# Designing a minibinder for a Streptomyces SseB family protein

The binder covers a surface where a charged helix of the target, an SseB family protein from Streptomyces, lies beside hydrophobic strands and loops rich in proline and glycine. All structures and binding changes here are computed, and none has been checked by experiment.

Target: MIRTGGEQPEGDVTAALAAAAPADVDAPADPGPAPPHGEAVSDEEAAQVQARRRRFLAELGEFRRSRVLVPVGALPGPNAEEAPLTVDMGGVRWILAFTGEAALARYVVARGEDGRAWPYRSVWGAALLDAAVPAVAESGVPCGVLVNAADGAHGLVLPPVAQVVPEAVAVNGPEHRMDGEENR

Starting binder: NEDEEKWKAKIIEQIKYYVDFFKEELKKKGDDDPELKKAMLKILKAMLSLAGDAGEGLENFVKKLLQ

Computed backbone of the complex, before any changes:
Amino acid sequence: MIRTGGEQPEGDVTAALAAAAPADVDAPADPGPAPPHGEAVSDEEAAQVQARRRRFLAELGEFRRSRVLVPVGALPGPNAEEAPLTVDMGGVRWILAFTGEAALARYVVARGEDGRAWPYRSVWGAALLDAAVPAVAESGVPCGVLVNAADGAHGLVLPPVAQVVPEAVAVNGPEHRMDGEENR
Amino acid sequence: NEDEEKWKAKIIEQIKYYVDFFKEELKKKGDDDPELKKAMLKILKAMLSLAGDAGEGLENFVKKLLQ
């Protein structure tokens, strides 16, 4: 497990983690471009691409081999106790997952809900991606996983793409069909 | 605030990875697959939304990379 050190519980929710967050982005321009792209092949740029790829694949693999906590009970009702908690953002439904009780606790505090119990299940990350994501995606909305939400650099976004989730529920699957495609 | 900035930076790094990943997917499958391009843009926009107000500049950059 490769994690930068500590959990930094700031607690000051700025609101919204992504959950009911309002609008799209409209932030001011972000001028930080990389070095010029004039070189035919910047060896430094190629190395950065490979380092970035290696880092993400390592985080994905570590997630798949880890037990993570998934809050449950998104809706009150007969079946709500087994449903993963999700948030909808950007046209994607995101299952929330946490790498430990401390990370879940920081999220709960950031939302101002630390006065009640938060039921959760402990599952393997691979099972979450390979079984729970497909089950949630039966709704027709693409489903990803958001790890350690509102937790600064500890976060990890696992989008519904074939490298991450099974191809049948990935947006770039075998023929990359959109959800409105009901032929087969 | 500093946690928010660290969160945005983490997501931006992941967006950069997926831009490179999707460019390779488009080369392998051909540029004549507009549904794949649309799906990839949807994912990148969803990740930009998770970054909060990360910036119109990054969104424009992503759009140009996929044209």

Substitutions are made in the 67-residue binder, and each mutant is compared with the baseline, the best design so far.

## 1. L36H, L50Y, E56M

Is the L36H/L50Y/E56M mutant predicted to outperform the baseline at binding? No, it underperforms. In a shifted pose, tyrosine at 50 keeps the target's M89, L146 and V157 but loses W94, perhaps fitting this hydrophobic patch less well than leucine. Binder H36 also loses target H176, while M56 makes no steady contact.

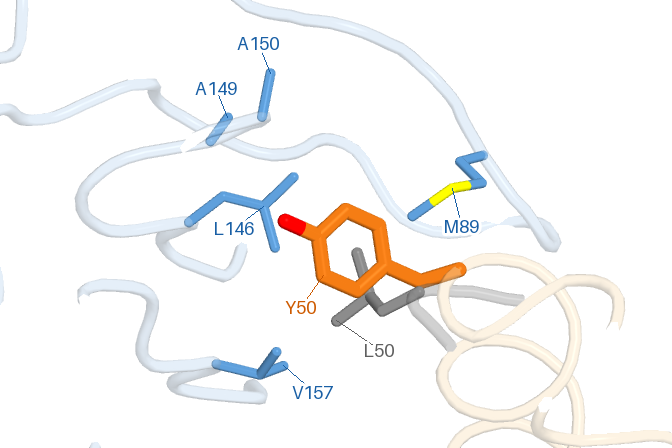
L50Y near target M89, L146 and V157, with the old binder overlaid on the new pose (old side chain gray, new orange, target blue). These views use one predicted model apiece and draw its polar contacts as dashes; the text follows the consensus of the predictions, so the two can differ.

## 2. E25Y, I43W

Are E25Y and I43W expected to make the binder less effective? Yes, far less. The original I43 nestles against the target's P159, P160, V161 and V171, whereas E25 only grazes target N172. The mutant cannot be placed reliably, so crowding by tryptophan is only a guess.

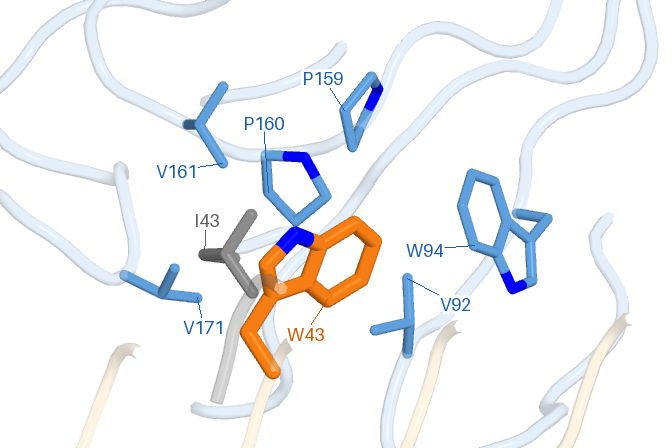
I43W with target P159, P160, V161 and V171.

## 3. E4V, F21Y

Is the E4V/F21Y mutant a stronger or weaker predicted binder than the baseline? Stronger, and both substitutions carry forward. Phenylalanine at 21 rests on target Q163; tyrosine adds packing on V161 and a hydrogen bond to N172. Its hydroxyl plausibly helps, since position 4 has no steady contact either way, but the two are not tested separately. The pose also shifts, giving up hydrogen bonds to target H176.

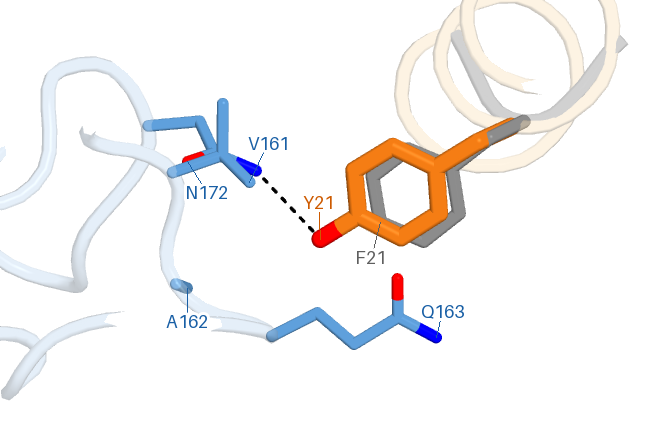
F21Y with target V161, Q163 and N172.

## 4. K10Q, Y17W, K42S

Is the K10Q/Y17W/K42S mutant modelled as worse at binding than the baseline? Yes, it is worse. Neutral glutamine gives up the salt bridge from binder K10 to target E59, along with hydrogen bonds to the target backbone. Tryptophan at 17 still lies against the target's R52, R53 and F56 but loses the hydrogen bond to Q163. Serine at 42 loses target G91.

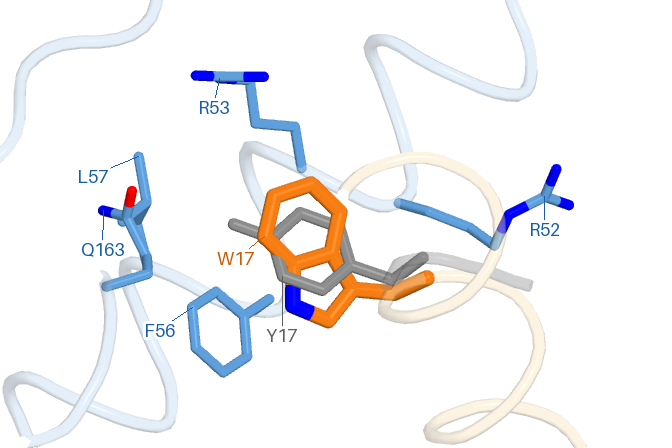
Y17W with target R52, R53, F56 and Q163.

## 5. Y17S, Y21H, L36Y

Do Y17S, Y21H and L36Y reduce predicted binding? Yes, they reduce it. Serine barely reaches the target helix that Y17 covers, and histidine at 21 keeps target Q163 but loses V161 and the bond to N172. Position 36 touches target N172 either way, so losing the tyrosines at 17 and 21 seems the likelier cause.

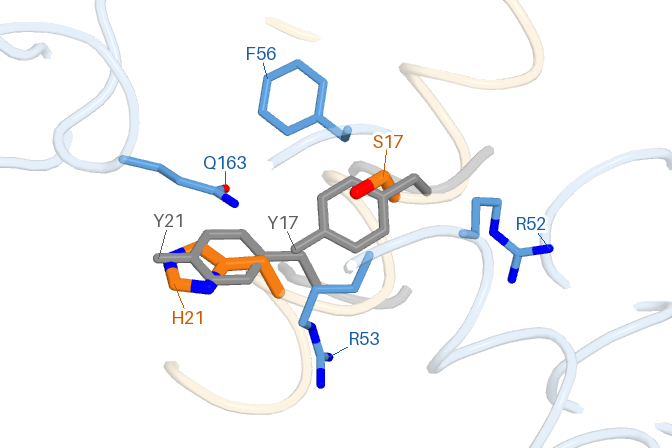
Y17S and Y21H near target R52, R53, F56 and Q163, with the old binder overlaid on the new pose.

## 6. D3N, L50I

Does the D3N/L50I mutant outperform the baseline in predicted binding? No, they perform about alike, and the baseline stays. Isoleucine keeps leucine's contacts with the target's M89, W94, L146 and V157, as suits a similarly sized aliphatic residue. Binder N3 adds hydrogen bonds to the backbone of target A150 and G152, with no evident net gain.

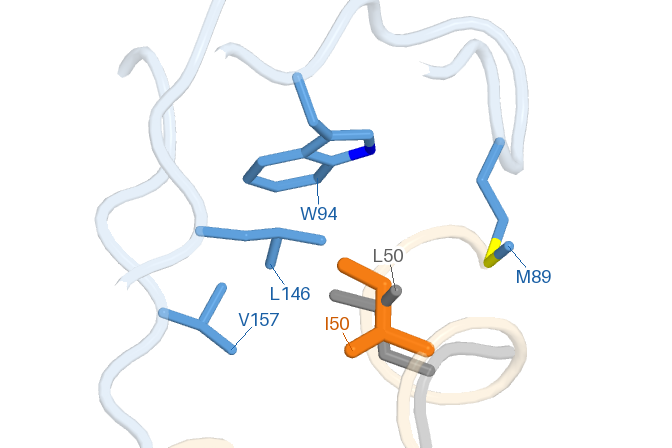
L50I with target M89, W94, L146 and V157.

## 7. W7I, Y17S

Do W7I and Y17S render the binder less effective in the model? Yes, less effective. The broad ring of W7 covers the target's A149, G152 and G155, whereas isoleucine keeps only G152. Serine at 17 again loses its hold on the target helix and Q163. The pose shifts, and binder K10 loses its hydrogen bonds to the target backbone.

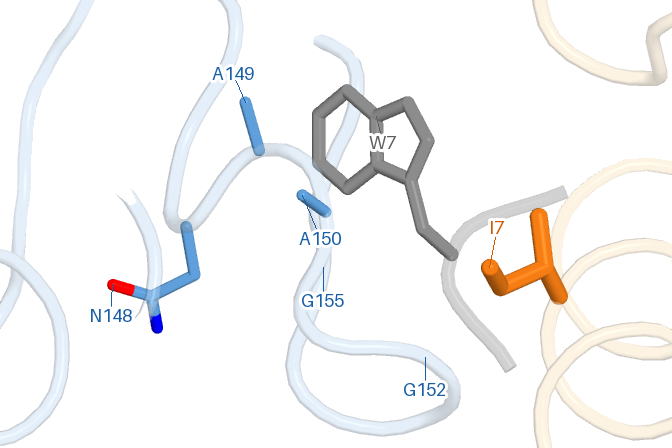
W7I with target A149, G152 and G155.

## 8. Q14S, Y17E

Is the Q14S/Y17E mutant expected to bind more strongly or more weakly than the baseline? More weakly. Serine appears too short to keep Q14's hydrogen bond to the backbone of target V157. Glutamate at 17 forms a salt bridge with target R53 but loses Q163, and the pose moves. Pairing charges does not appear to offset these losses.

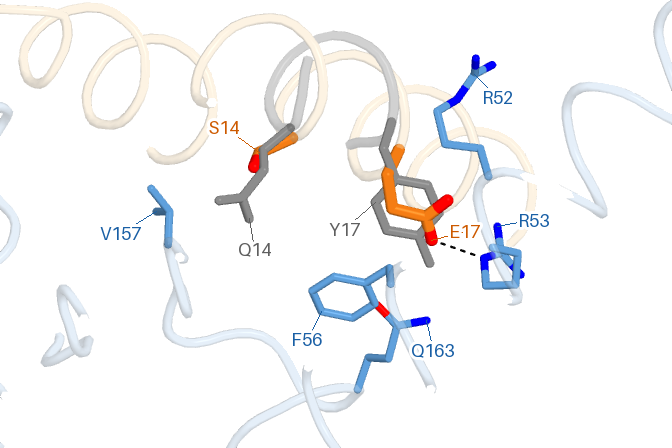
Y17E and Q14S near target R53, F56, V157 and Q163, with the old binder overlaid on the new pose.

## 9. A39R, I43F, A46E

Is the A39R/I43F/A46E mutant a worse predicted binder than the baseline? Yes, it is worse. Arginine gains a salt bridge with target E175 and hydrogen bonds to the backbone of V171 and G173. However, phenylalanine trades target P159 for V92, and glutamate at 46 loses V92. The shifted pose suggests that these larger residues disturb the second helix's close fit.

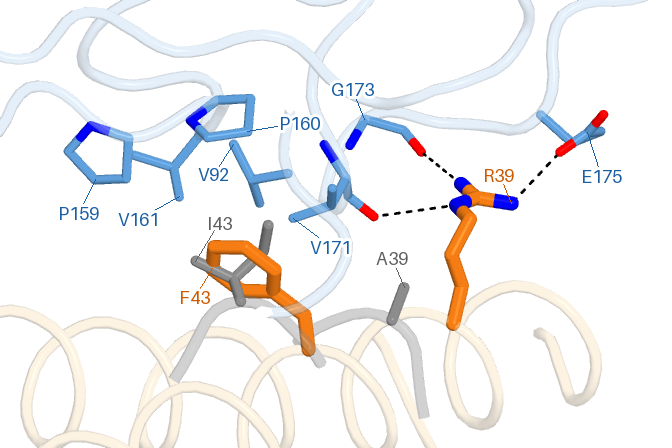
I43F and A39R with target V92, P159, V171 and E175.

## 10. Y17Q, F22K, K29P

Do Y17Q, F22K and K29P reduce computed binding? Yes, greatly. No trustworthy pose emerges, so any explanation is tentative. The mutant removes the Y17 ring from the target helix, puts a charge where F22 meets hydrophobic target V161, and introduces a proline that could disrupt the end of the binder's first helix.

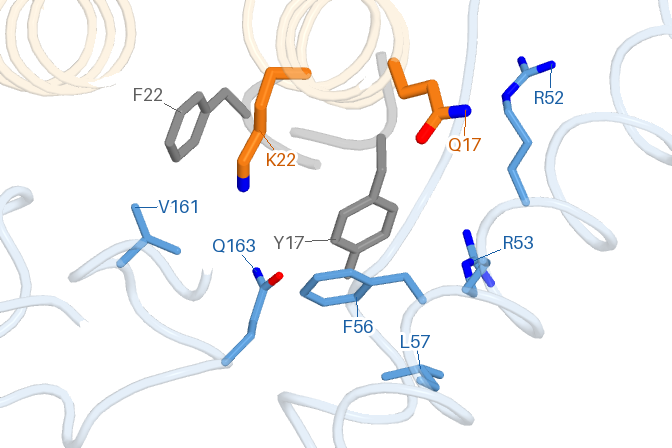
Y17Q and F22K with target R52, R53, F56, V161 and Q163.

## 11. F22M, M47D

Should the F22M/M47D mutant outperform the baseline? No, it is predicted to underperform. Methionine at 22 loses target V161, and aspartate at 47 only brushes target V157, where methionine had packed. The pose shifts, and a carboxylate beside this nonpolar surface is probably costly.

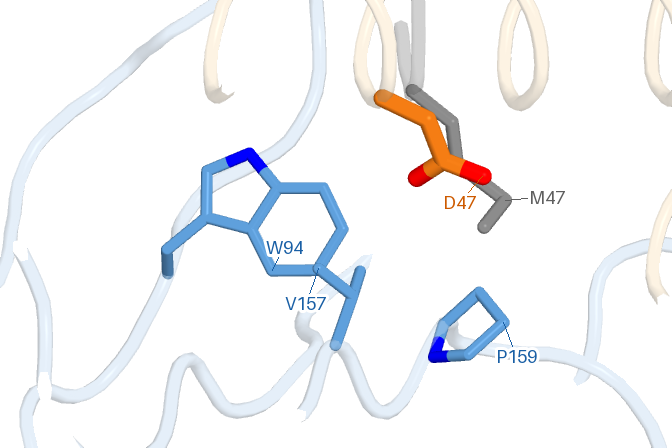
M47D with target W94, V157 and P159.

## 12. E25D, D33E, I43H

Are E25D, D33E and I43H predicted to leave the binder less effective? Yes, much less. Aspartate at 25 preserves the hydrogen bond to target N172, and position 33 has little contact to lose. Histidine at 43 keeps the target's P159 and P160 but loses V161 and V171 as the pose moves. A polar ring in this hydrophobic site is the main suspect.

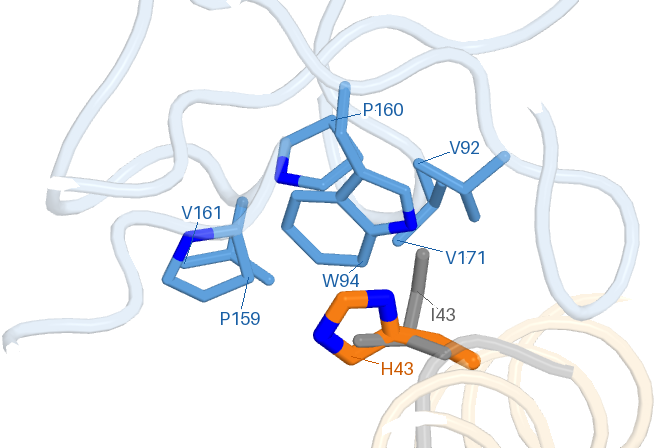
I43H with target P159, P160, V161 and V171.

## 13. E25N, I43Y, S49G

Is the E25N/I43Y/S49G mutant stronger or weaker than the baseline in modelled binding? Far weaker. Tyrosine at 43 loses target P159 and V161, and in the altered pose binder Y21 and F22 lose that valine too. Asparagine at 25 drops the bond to target N172, while glycine loosens contact with target M89 and may destabilize its own helix.

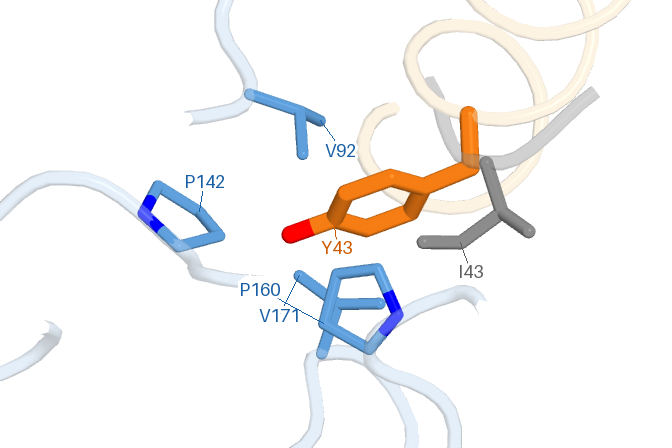
I43Y near target V92, P160 and V171, with the old binder overlaid on the new pose.

## 14. K42E, I43Y, S49G

Is the K42E/I43Y/S49G mutant expected to bind worse than the baseline? Yes, far worse. Tyrosine now sits against the target's V92, P142 and V171, away from P159, P160 and V161. Binder E42 loses target G91, and G49 loses M89. The large drop recurs with E25 intact, implicating the shared I43Y and S49G without separating them.

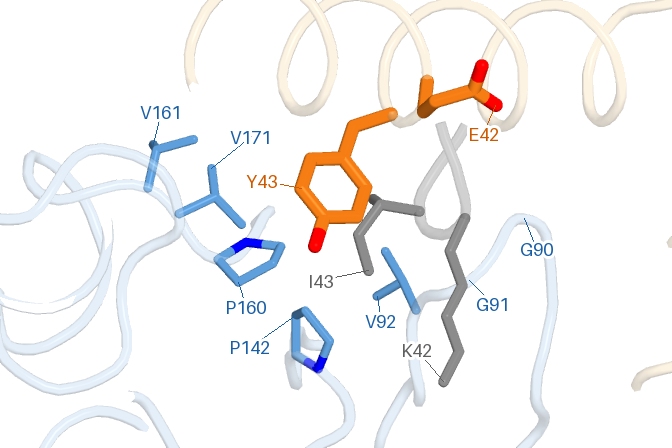
I43Y and K42E with target G90, G91, V92, P142 and V171.

## 15. W7F, K42T

Do W7F and K42T reduce predicted binding? No, it roughly holds, and the baseline is retained. Phenylalanine keeps target G152 but loses A149 and G155, and threonine loses target G91. The pose shifts, with binder F22 and A39 gaining target N172 while E25 and L36 lose it. Some contacts at 7 and 42 therefore seem dispensable.

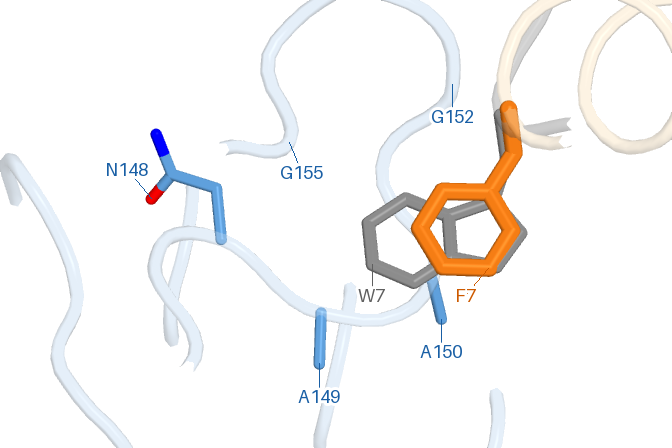
W7F with target A149, G152 and G155.

## 16. K6A, Y18M, K42I

Does the K6A/Y18M/K42I mutant outperform the baseline in the predictions? Yes, and all three substitutions are kept. Alanine retains lysine's contacts with target G152 and A153, methionine keeps target P159 and V161 but loses F56, and isoleucine only skims target G90 and V171. Elsewhere, binder W7 reaches target V157, and Y21 hydrogen-bonds to the backbone of target Q163, though other contacts lapse. The contacts do not clearly explain the gain, and no single substitution can be credited.

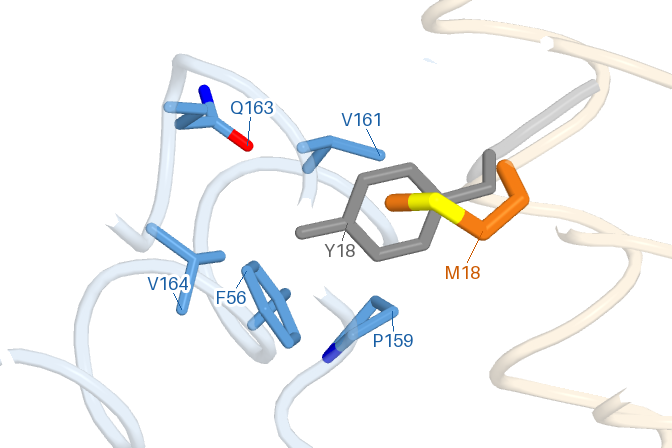
Y18M with target F56, P159 and V161.

## What this target wants from a binder

The best design carries E4V, K6A, Y18M, F21Y and K42I. It has a confidently modelled interface and is predicted to bind far better than the starting binder.

Final binder: NEDVEAWKAKIIEQIKYMVDYFKEELKKKGDDDPELKKAMLIILKAMLSLAGDAGEGLENFVKKLLQ

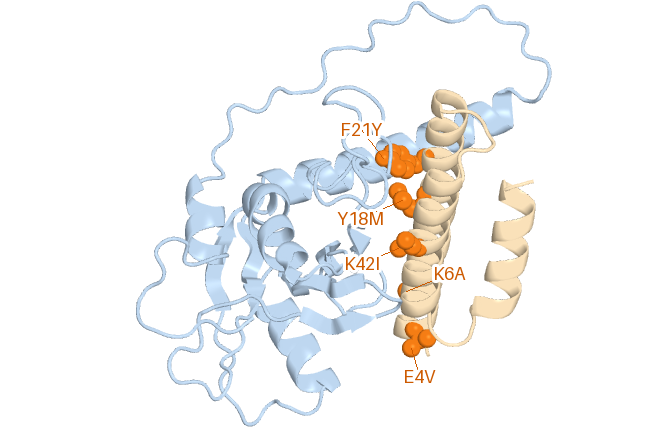
The final complex, with the target pale blue, the binder pale orange and side chains that differ from the start as orange spheres.

On the binder's first helix, the predictions favor Y17 across the target's R52, R53 and F56, hydrogen-bonded to Q163, and Y21 reaching target V161, Q163 and N172. They favor keeping K10 opposite target E59 and Q14 bonded to the backbone of target V157. Binder M18 and F22 supply hydrophobic cover for target V161, while either tryptophan or phenylalanine appears acceptable at 7.

On the second helix, they favor nonpolar residues of modest size: I43 against the target's P159, P160, V161 and V171, alanines at 39 and 46, M47 on target V157, and leucine or isoleucine at 50. Position 42 appears more tolerant.

The predictions argue against rings at 43, replacing Y17, and charges at 22, 46 or 47. Because every mutant combines substitutions, these preferences are inferences, best supported by the repeated losses when position 17 or 43 changes.